# Shaping a minibinder against a bacterial acyltransferase

A tryptophan lies on a strand of our target, an acyltransferase from Pseudomonadota, amid a hydrophobic surface edged with charged residues. Across that surface we place a 64-residue minibinder with three helices.

Target sequence, possibly a single domain: MLAVLALFAWAGVAHAEWTADALLKALAERPAGQSRYTETKTSALLKEPLKSSGTLRFKKPAFLEKHVQTPFEEILTVDGERMTWEKPAAHKKHTMALRDFPVVWGFIESMRATLNGDAKTLQRFYKVRLDGDERQWSLVLLPSDIDMAQFIRVIRIGGSKTQLATVEIEEAGGDRTLMTLSEETK

Starting binder: MSLKMSKAFRKFFKKLRKKKKKLRKKIRKKEGEEDEEELEEEVEEFAMAGPLGISLLFEFLEEQ

Here is the predicted structure of the unmutated complex.
């Protein structure tokens, strides 16, 4: 009886969590990736959800690109400490240094640090919690900074093993963004 | 922990909030002379800027 109870309790603890640390360590083994995405923005200002689509690319050590293809082309590229925004149809292209805009930097790292498995950088900006298990997990990012919390209530990244499937952003003002990803595995 | 917002970003943030309030008022009032299609386009452009209005921030910084 004692051995059976100890096994159930120990087995429950031993198999309880695919932890945030375990997930991020597994993601750190990935050198690069590309996904197609669809994105839906919900807001009280909008009569219907606003949809967009495009690609998301990442490459170690510090590259992340969001290329919006529909409804209009827009390219947001982050590499190292620099972020470039481009709207080709309008012939606009601008660059900023992320260190000059810490709130923007923290927001960008929700994706970049996660995709790179960079737990240290992620924890700089967020309290990090993992729900679920290896087959279906949700990484919950809660802004740890009061200035950042004025914009972002929570970010939830969902996936399976090392495959990201969804990104949900709840804004402090009630707006919500849901991105659904289709990752290329090979 | 507290990240210091720059002076430029705080100015931008105030403008962003003011624009959101203005758009909400226009939608609520349903002004008879205003083109509803033009308002929908303005709202969609604002929404496409994302959670921090990043595309609008870039344009704001250029105007400074």
């Amino acid at each position: 009886m004692l051995a059976v109870l100890a096994l159930f309790a120990w087995a429950g603890v031993a198999h309880a969590e695919w932890t945030a640390d375990a997930l991020l360590k597994a993601l750190a083994e990935r050198p690069a990736g590309q996904s197609r995405y669809t994105e839906t923005k919900t807001s009280a200002l909008l009569k219907e959800p606003l949809k967009s689509s495009g690609t998301l690319r990442f490459k170690k050590p510090a590259f992340l690109e969001k290329h919006v293809q529909t409804p209009f082309e827009e390219i947001l590229t982050v590499d190292g400490e620099r972020m470039t925004w481009e709207k080709p149809a309008a012939h606009k292209k601008h660059t900023m240094a992320l260190r000059d805009f810490p709130v923007v930097w923290g927001f960008i790292e929700s994706m970049r640090a996660t995709l790179n498995g960079d737990a240290k950088t992620l924890q700089r900006f967020y309290k990090v919690r993992l729900d679920g298990d290896e087959r279906q997990w949700s990484l919950v990012l809660l802004p740890s900074d009061i200035d950042m919390a004025q914009f972002i209530r929570v970010i939830r990244i969902g996936g399976s093993k090392t495959q990201l499937a969804t990104v949900e952003i709840e804004e402090a003002g009630g707006d919500r963004t849901l991105m659904t990803l289709s990752e290329e595995t090979k | 922990m507290s990240l210091k917002m720059s002076k430029a970003f705080r100015k931008f943030f105030k403008k962003l909030r003011k624009k959101k309030k203005k758009l909400r008022k226009k939608i609520r009032k349903k002004e008879g002379e205003e083109d509803e299609e033009e308002l929908e386009e303005e709202v969609e452009e604002f929404a496409m800027a994302g959670p921090l209005g990043i595309s609008l921030l870039f344009e704001f910084l250029e105007e400074q």

Every structure here is predicted, and every effect comes from comparing computed interfaces, with nothing measured. That tryptophan, the target's Trp85, meets the binder's third helix, while the first two helices gather around the target's Leu45. Each round mutates the incumbent, our best binder so far, and the mutations carry forward only if the prediction improves.

## Round 1: Lys4→Leu and Leu23→Met

Lys4, in the binder's opening loop, grazes the target's Pro102 and Asp147, and Leu23 in helix 1 brushes Leu45. The pair is predicted to bind worse. Met23 settles against Leu45, but binder Met1 and Met48 lose the target's Arg124 and Ser52, respectively, which may outweigh the gain.

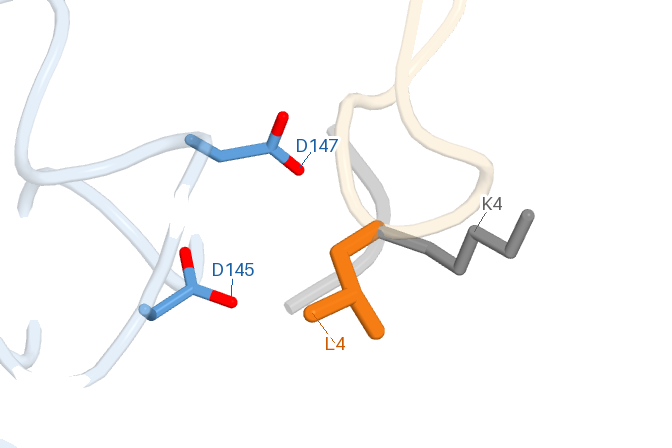
Lys4→Leu, with the old side chain gray, the new one orange, and target Asp145 and Asp147 blue. Here and below, any dashes link polar atoms that lie close in one sampled model; only those that persist from model to model count as bonds in the text.

## Round 2: Glu44→Gln and Met48→Gln

In helix 2, Glu44 rests on the target's Leu50, and Met48 on Leu50, Ser52 and Pro71. The calculation favors this design, which becomes the incumbent.

Gln48 hydrogen-bonds to the target's Glu74 and the backbone of Phe72, while binder Gln44, Glu45 and Gln48 all lean on Phe72. An amide can both donate and accept hydrogen bonds, so it plausibly suits this polar edge better than methionine, though we cannot divide the credit between the mutations.

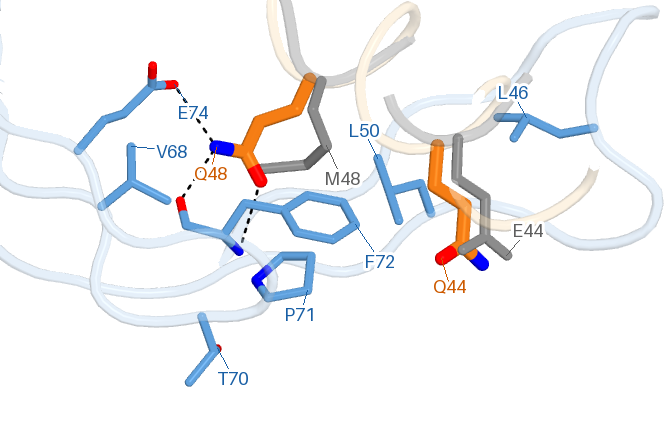
Met48→Gln and Glu44→Gln near target Leu50, Pro71, Phe72 and Glu74.

## Round 3: Leu3→Lys, Gln44→Arg and Phe58→Asp

Leu3, in the opening loop, nestles against the target's Pro102, Phe125 and Asp145. Gln44 touches Leu50 and Phe72, and Phe58 in helix 3 spans Met83 to Trp85 and His94 to Met96. This design comes out far behind in the prediction.

Arg44 keeps its neighbors, but Lys3 finds no stable partner. Asp58 pairs with the target's Lys87 yet retains only Trp85 and His94 of the old patch. Putting charges at hydrophobic contacts is the likely cost.

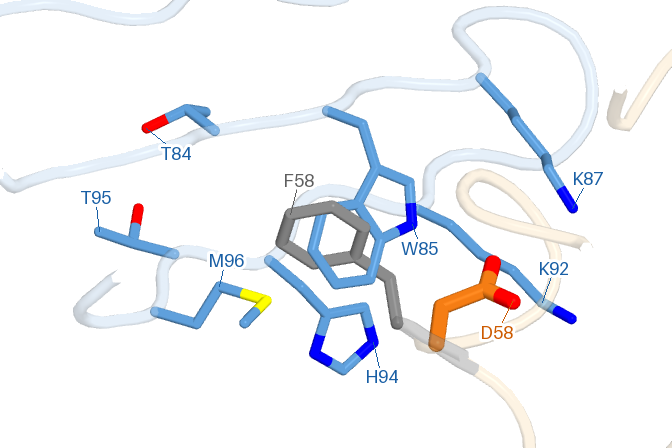
Phe58→Asp with target Trp85, Lys87, His94 and Met96.

## Round 4: Ser2→Trp, Leu3→Tyr and Arg24→Val

Ser2 has no lasting contact, Leu3 occupies its patch by the target's Pro102, and Arg24 in helix 1 lies against Leu45. Together the mutations are predicted to diminish binding sharply. Val24 still reaches Leu45, but neither new ring engages the target, suggesting that the opening loop loses its anchor.

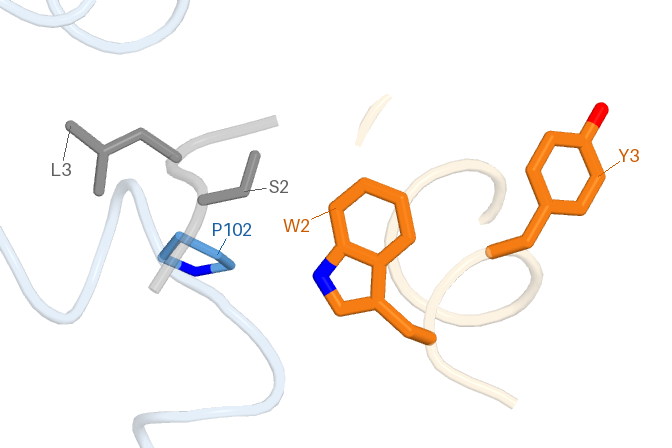
Leu3→Tyr and Ser2→Trp near target Pro102, with the old binder overlaid on the new pose.

## Round 5: Leu3→Gly, Glu40→Asp and Leu57→Phe

Alongside Leu3, we change Glu40 in helix 2, which skims the target's Lys47, and Leu57 in helix 3, which touches Met96 and Phe101. The calculation disfavors the set. Asp40 forms a salt bridge with Lys47 and Phe57 adds the target's Val104, but these gains apparently cannot offset glycine leaving the Pro102 patch empty.

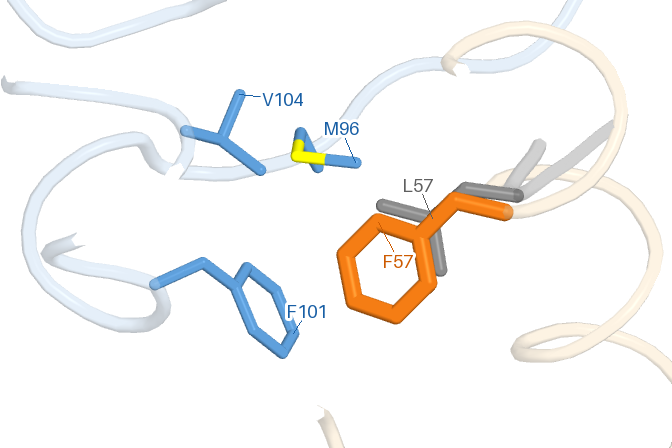
Leu57→Phe beside target Met96, Phe101 and Val104.

## Round 6: Lys4→Arg, Lys30→Gln and Glu62→Val

Lys4 only grazes the target, Lys30 in helix 1 has no steady partner, and Glu62 in helix 3 hydrogen-bonds to the target's His94. The mutations are predicted to be harmless but bring no gain, so the incumbent stays. Val62 touches His94 without the hydrogen bond, hinting that this bond contributes little.

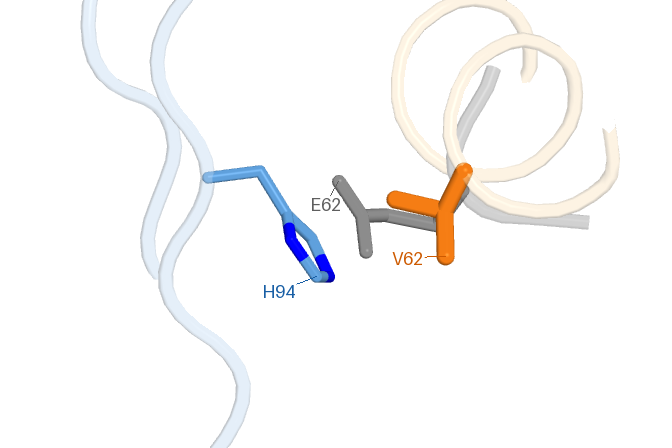
Glu62→Val beside target His94.

## Round 7: Leu3→Tyr and Leu61→Phe

Leu3 sits on the target's Pro102, Phe125 and Asp145, and Leu61 in helix 3 on Phe101. The variant is predicted to bind worse.

This time Tyr3 holds the patch and adds the target's Val103, while Phe61 adds Met96. Meanwhile binder Leu57 loses Met96, and Ala47 loses its packing against the target's Lys41. The larger rings may disturb the fit, but the contacts offer no clear explanation.

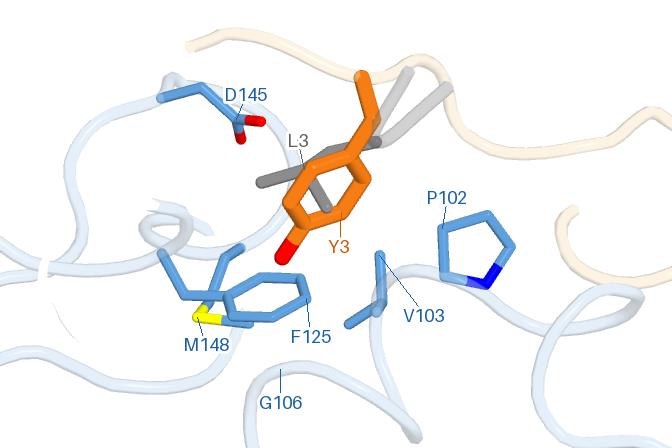
Leu3→Tyr among target Pro102, Val103, Phe125 and Asp145.

## Round 8: Leu3→Phe and Ala47→Gln

Now Leu3 changes together with Ala47 in helix 2, which tucks against the target's Lys41 and Leu46 and makes a backbone hydrogen bond to Lys41. The calculation strongly disfavors the pair.

Phe3 keeps leucine's partners, whereas Gln47 trades alanine's for the target's Leu50, and binder Lys20 and Val43 slip off Leu45. Perhaps position 47 has room only for a small side chain.

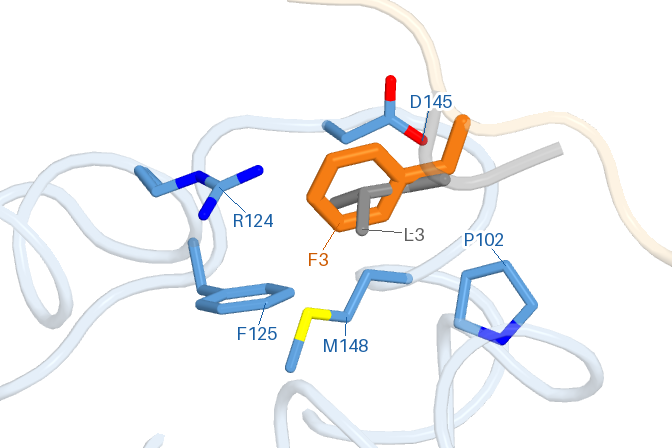
Leu3→Phe among target Pro102, Phe125 and Asp145.

## Round 9: Ala8→Met and Ile54→Gly

Ala8 in helix 1 makes no regular contact, while Ile54 in helix 3 meets the target's Leu76, Val104 and Phe107. The combination is predicted to be harmful.

Met8 reaches the target's Asp100 and Pro102, but Gly54 disengages, the binder shifts, and its Leu3 leaves the usual patch. Glycine removes hydrophobic bulk and tends to loosen helices, and either effect could contribute.

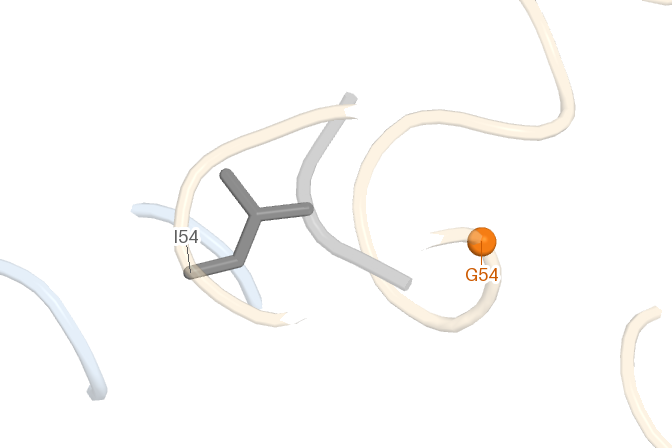
Ile54→Gly, with the old binder overlaid on the new pose and no target residue close enough to draw.

## Round 10: Ser6→Asn, Phe13→Val and Lys22→Arg

Ser6, in the opening loop, brushes the target's Asp100 and Phe101. In helix 1, Phe13 touches Phe151 and Lys22 has no stable partner. These mutations are predicted to boost binding, and all three enter the incumbent.

Asn6 hydrogen-bonds to the backbone of Asp100, Val13 keeps Phe151, and Arg22 stays free. Binder Arg17 also gains a hydrogen bond to the target's Gln150, possibly because valine leaves it room. The new bonds may explain the gain, though no mutation is tested alone.

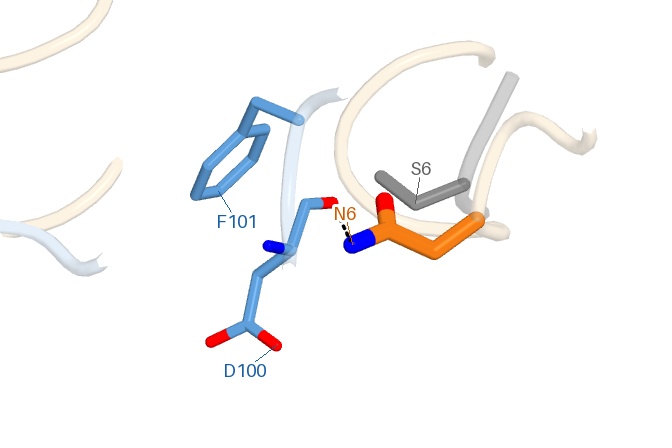
Ser6→Asn beside target Asp100 and Phe101.

## Round 11: Glu40→Gln, Leu52→Gln and Glu59→Gln

Glu40 skims the target's Lys47. Leu52, in the loop before helix 3, sits among Val103, Val104, Phe107 and Phe151, and Glu59 in that helix lies on Trp85 and pairs with Lys92. The prediction puts this variant far behind.

Gln40 leans on Lys47, but Gln52 loses Val104, and Gln59 loses the salt bridge and most of its hold on Trp85. Both the missing charge and an amide in oily surroundings are plausible penalties.

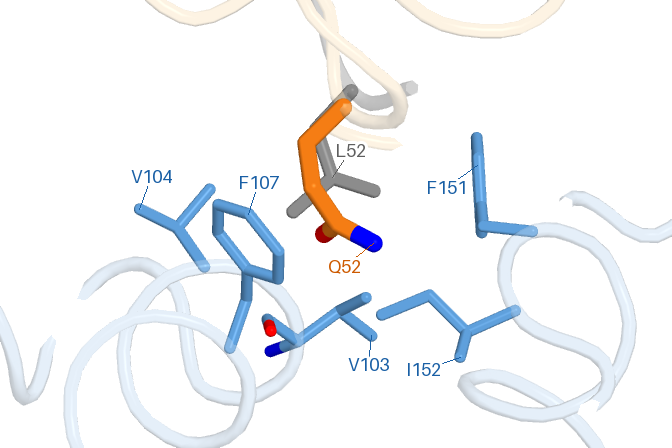
Leu52→Gln among target Val103, Val104, Phe107 and Phe151.

## Round 12: Phe9→Tyr, Glu45→Phe and Ala47→Lys

Phe9 in helix 1 touches the target's Phe101 and Val103, Glu45 in helix 2 touches Phe72, and Ala47 adjoins Lys41 and Leu46. Binding is predicted to be much worse. No reliable placement emerges, so we cannot interpret contacts, although trouble with a long lysine would fit limited room at position 47.

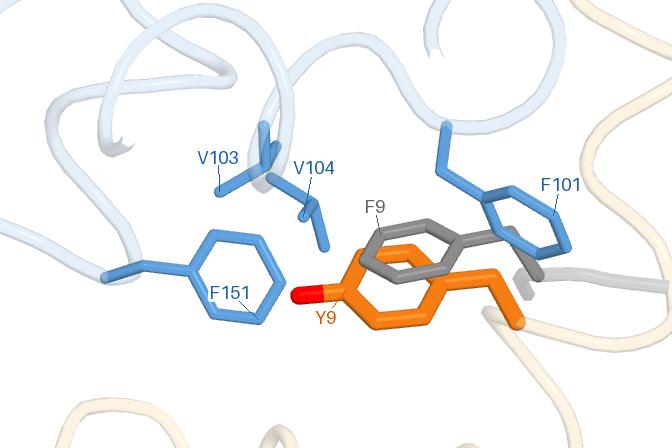
Phe9→Tyr with target Phe101, Val103, Val104 and Phe151.

## Round 13: Glu45→Ala, Phe46→Met and Glu62→Asp

Glu45 meets the target's Phe72, neighboring Phe46 meets Leu45, and Glu62 bonds to His94. This set is heavily disfavored by the calculation.

Ala45 and Met46 both disengage, and binder Ala47 loses its hydrogen bond to the target's Lys41. Asp62 merely touches His94, much as valine does in round 6, so suspicion falls mainly on helix 2.

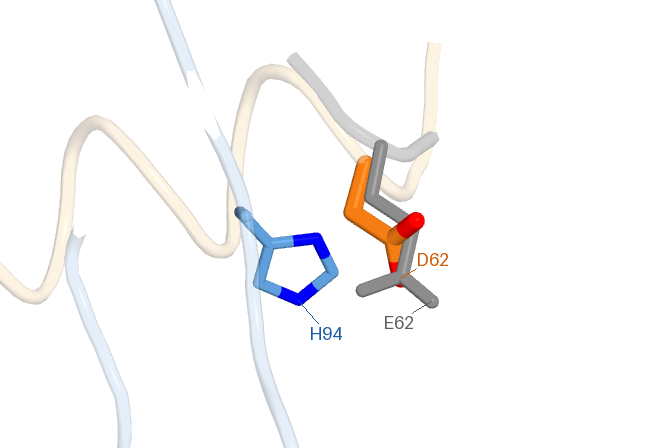
Glu62→Asp beside target His94.

## Round 14: Gln48→Phe, Phe58→Met and Glu59→Met

Gln48 bonds to the target's Phe72 and Glu74, Phe58 covers the strands around Trp85, and Glu59 pairs with Lys92. The mutations are predicted to be very harmful.

Phe48 moves to the target's Leu50, Val68 and Pro71, and helix 2 releases Phe72. Met58 covers less of the strands, and Met59 cannot form the salt bridge. Any of these losses could matter.

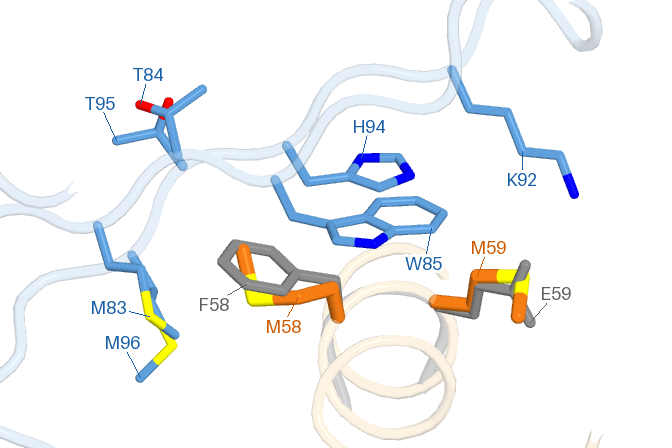
Phe58→Met and Glu59→Met near target Trp85, Lys92, His94 and Met96.

## Round 15: Glu41→Met, Gln48→Tyr and Leu61→Val

Glu41 and Gln48 in helix 2 both contact the target's Phe72, while Leu61 touches Phe101. The design comes out behind in the prediction.

Val61 adds the target's Met96, and Tyr48 finds Leu50, Pro71 and a hydrogen bond to the backbone of Lys51. But Met41 disengages and helix 2 again leaves Phe72, a loss the new bond seems unable to repay.

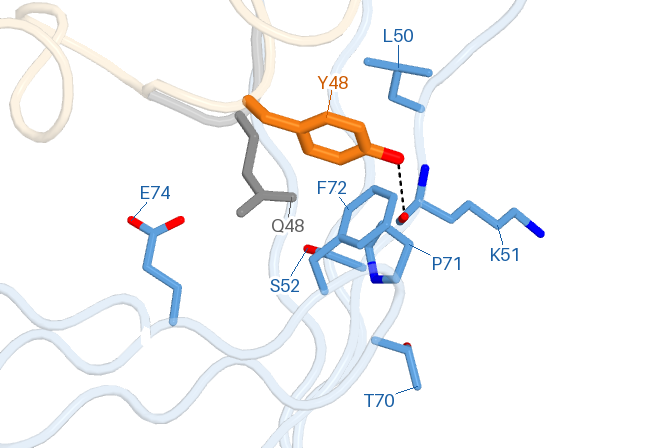
Gln48→Tyr near target Leu50, Lys51, Pro71 and Phe72.

## Round 16: Met5→Ile, Val13→Phe and Gln48→Met

Met5, in the opening loop, touches the target's Val103 and Asp147. Val13, on Phe151, and Gln48, on Phe72 and Glu74, revert to their starting residues. The result is predicted to bind far worse.

Ile5 and Phe13 keep the same partners, but Met48 returns to its original patch without glutamine's hydrogen bonds, and binder Arg17 loses the target's Gln150. That supports our reading of rounds 2 and 10.

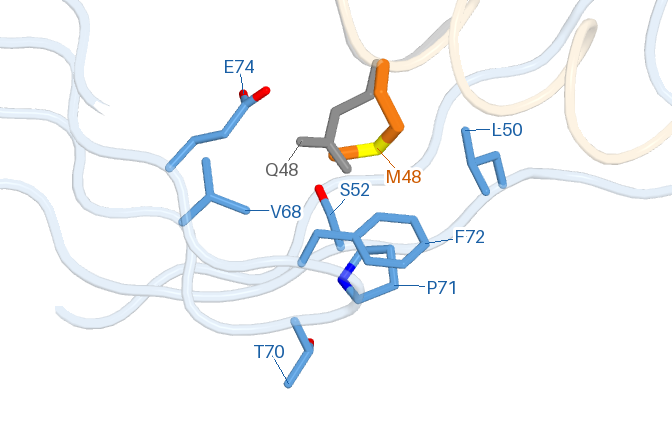
Gln48→Met near target Leu50, Ser52, Pro71 and Phe72.

## Round 17: Val13→Ile, Glu40→Ser and Glu59→Lys

Val13 rests on the target's Phe151, Glu40 grazes Lys47, and Glu59 engages Trp85 and Lys92. The calculation strongly disfavors these mutations.

Ile13 keeps Phe151, but binder Arg17 again loses its bond, and neither Ser40 nor Lys59 holds a contact. Reversing the charge opposite Lys92 probably turns attraction into repulsion.

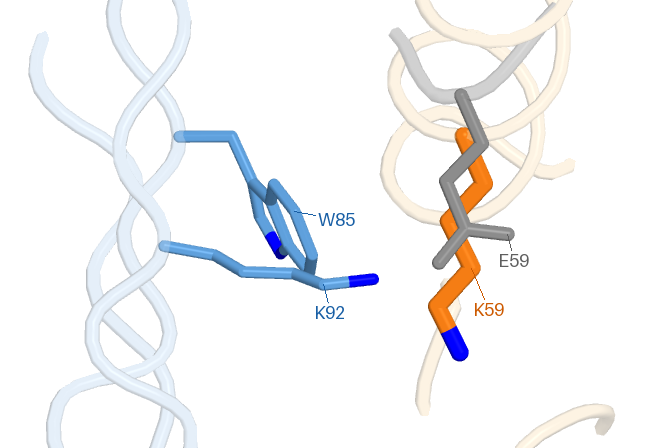
Glu59→Lys beside target Trp85 and Lys92.

## The design with Ser6→Asn, Phe13→Val, Lys22→Arg, Glu44→Gln and Met48→Gln

Our best design is the round 10 incumbent, which also carries the round 2 mutations. It is predicted to bind far better than the start, with a confidently modelled interface.

Final binder: MSLKMNKAFRKFVKKLRKKKKRLRKKIRKKEGEEDEEELEEEVQEFAQAGPLGISLLFEFLEEQ

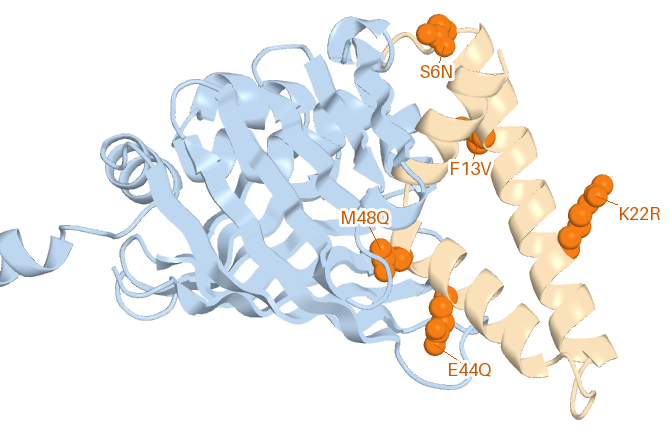
The final complex, with the target pale blue, the binder pale orange, and side chains that differ from the start as orange spheres.

So what does this target want? Because the mutations come in groups, our lessons about single positions remain inferences. The predictions favor hydrophobic binder residues on the target's oily patches: Leu3 on Pro102 and Phe125, Leu52 and Ile54 around Val104 and Phe107, Phe46 on Leu45, and Phe58 beside Trp85. They also favor compact side chains at binder positions 13 and 47.

Around those patches, they favor matched polar groups: binder Gln48 for the target's Glu74 and Phe72 backbone, Asn6 for the Asp100 backbone, Arg17 for Gln150, and an acidic Glu59 for Lys92. They disfavor designs that put charges, amides or glycine at the hydrophobic anchors, enlarge Leu3 or Ala47, replace Gln48 with methionine or an aromatic ring, or remove the negative charge at position 59.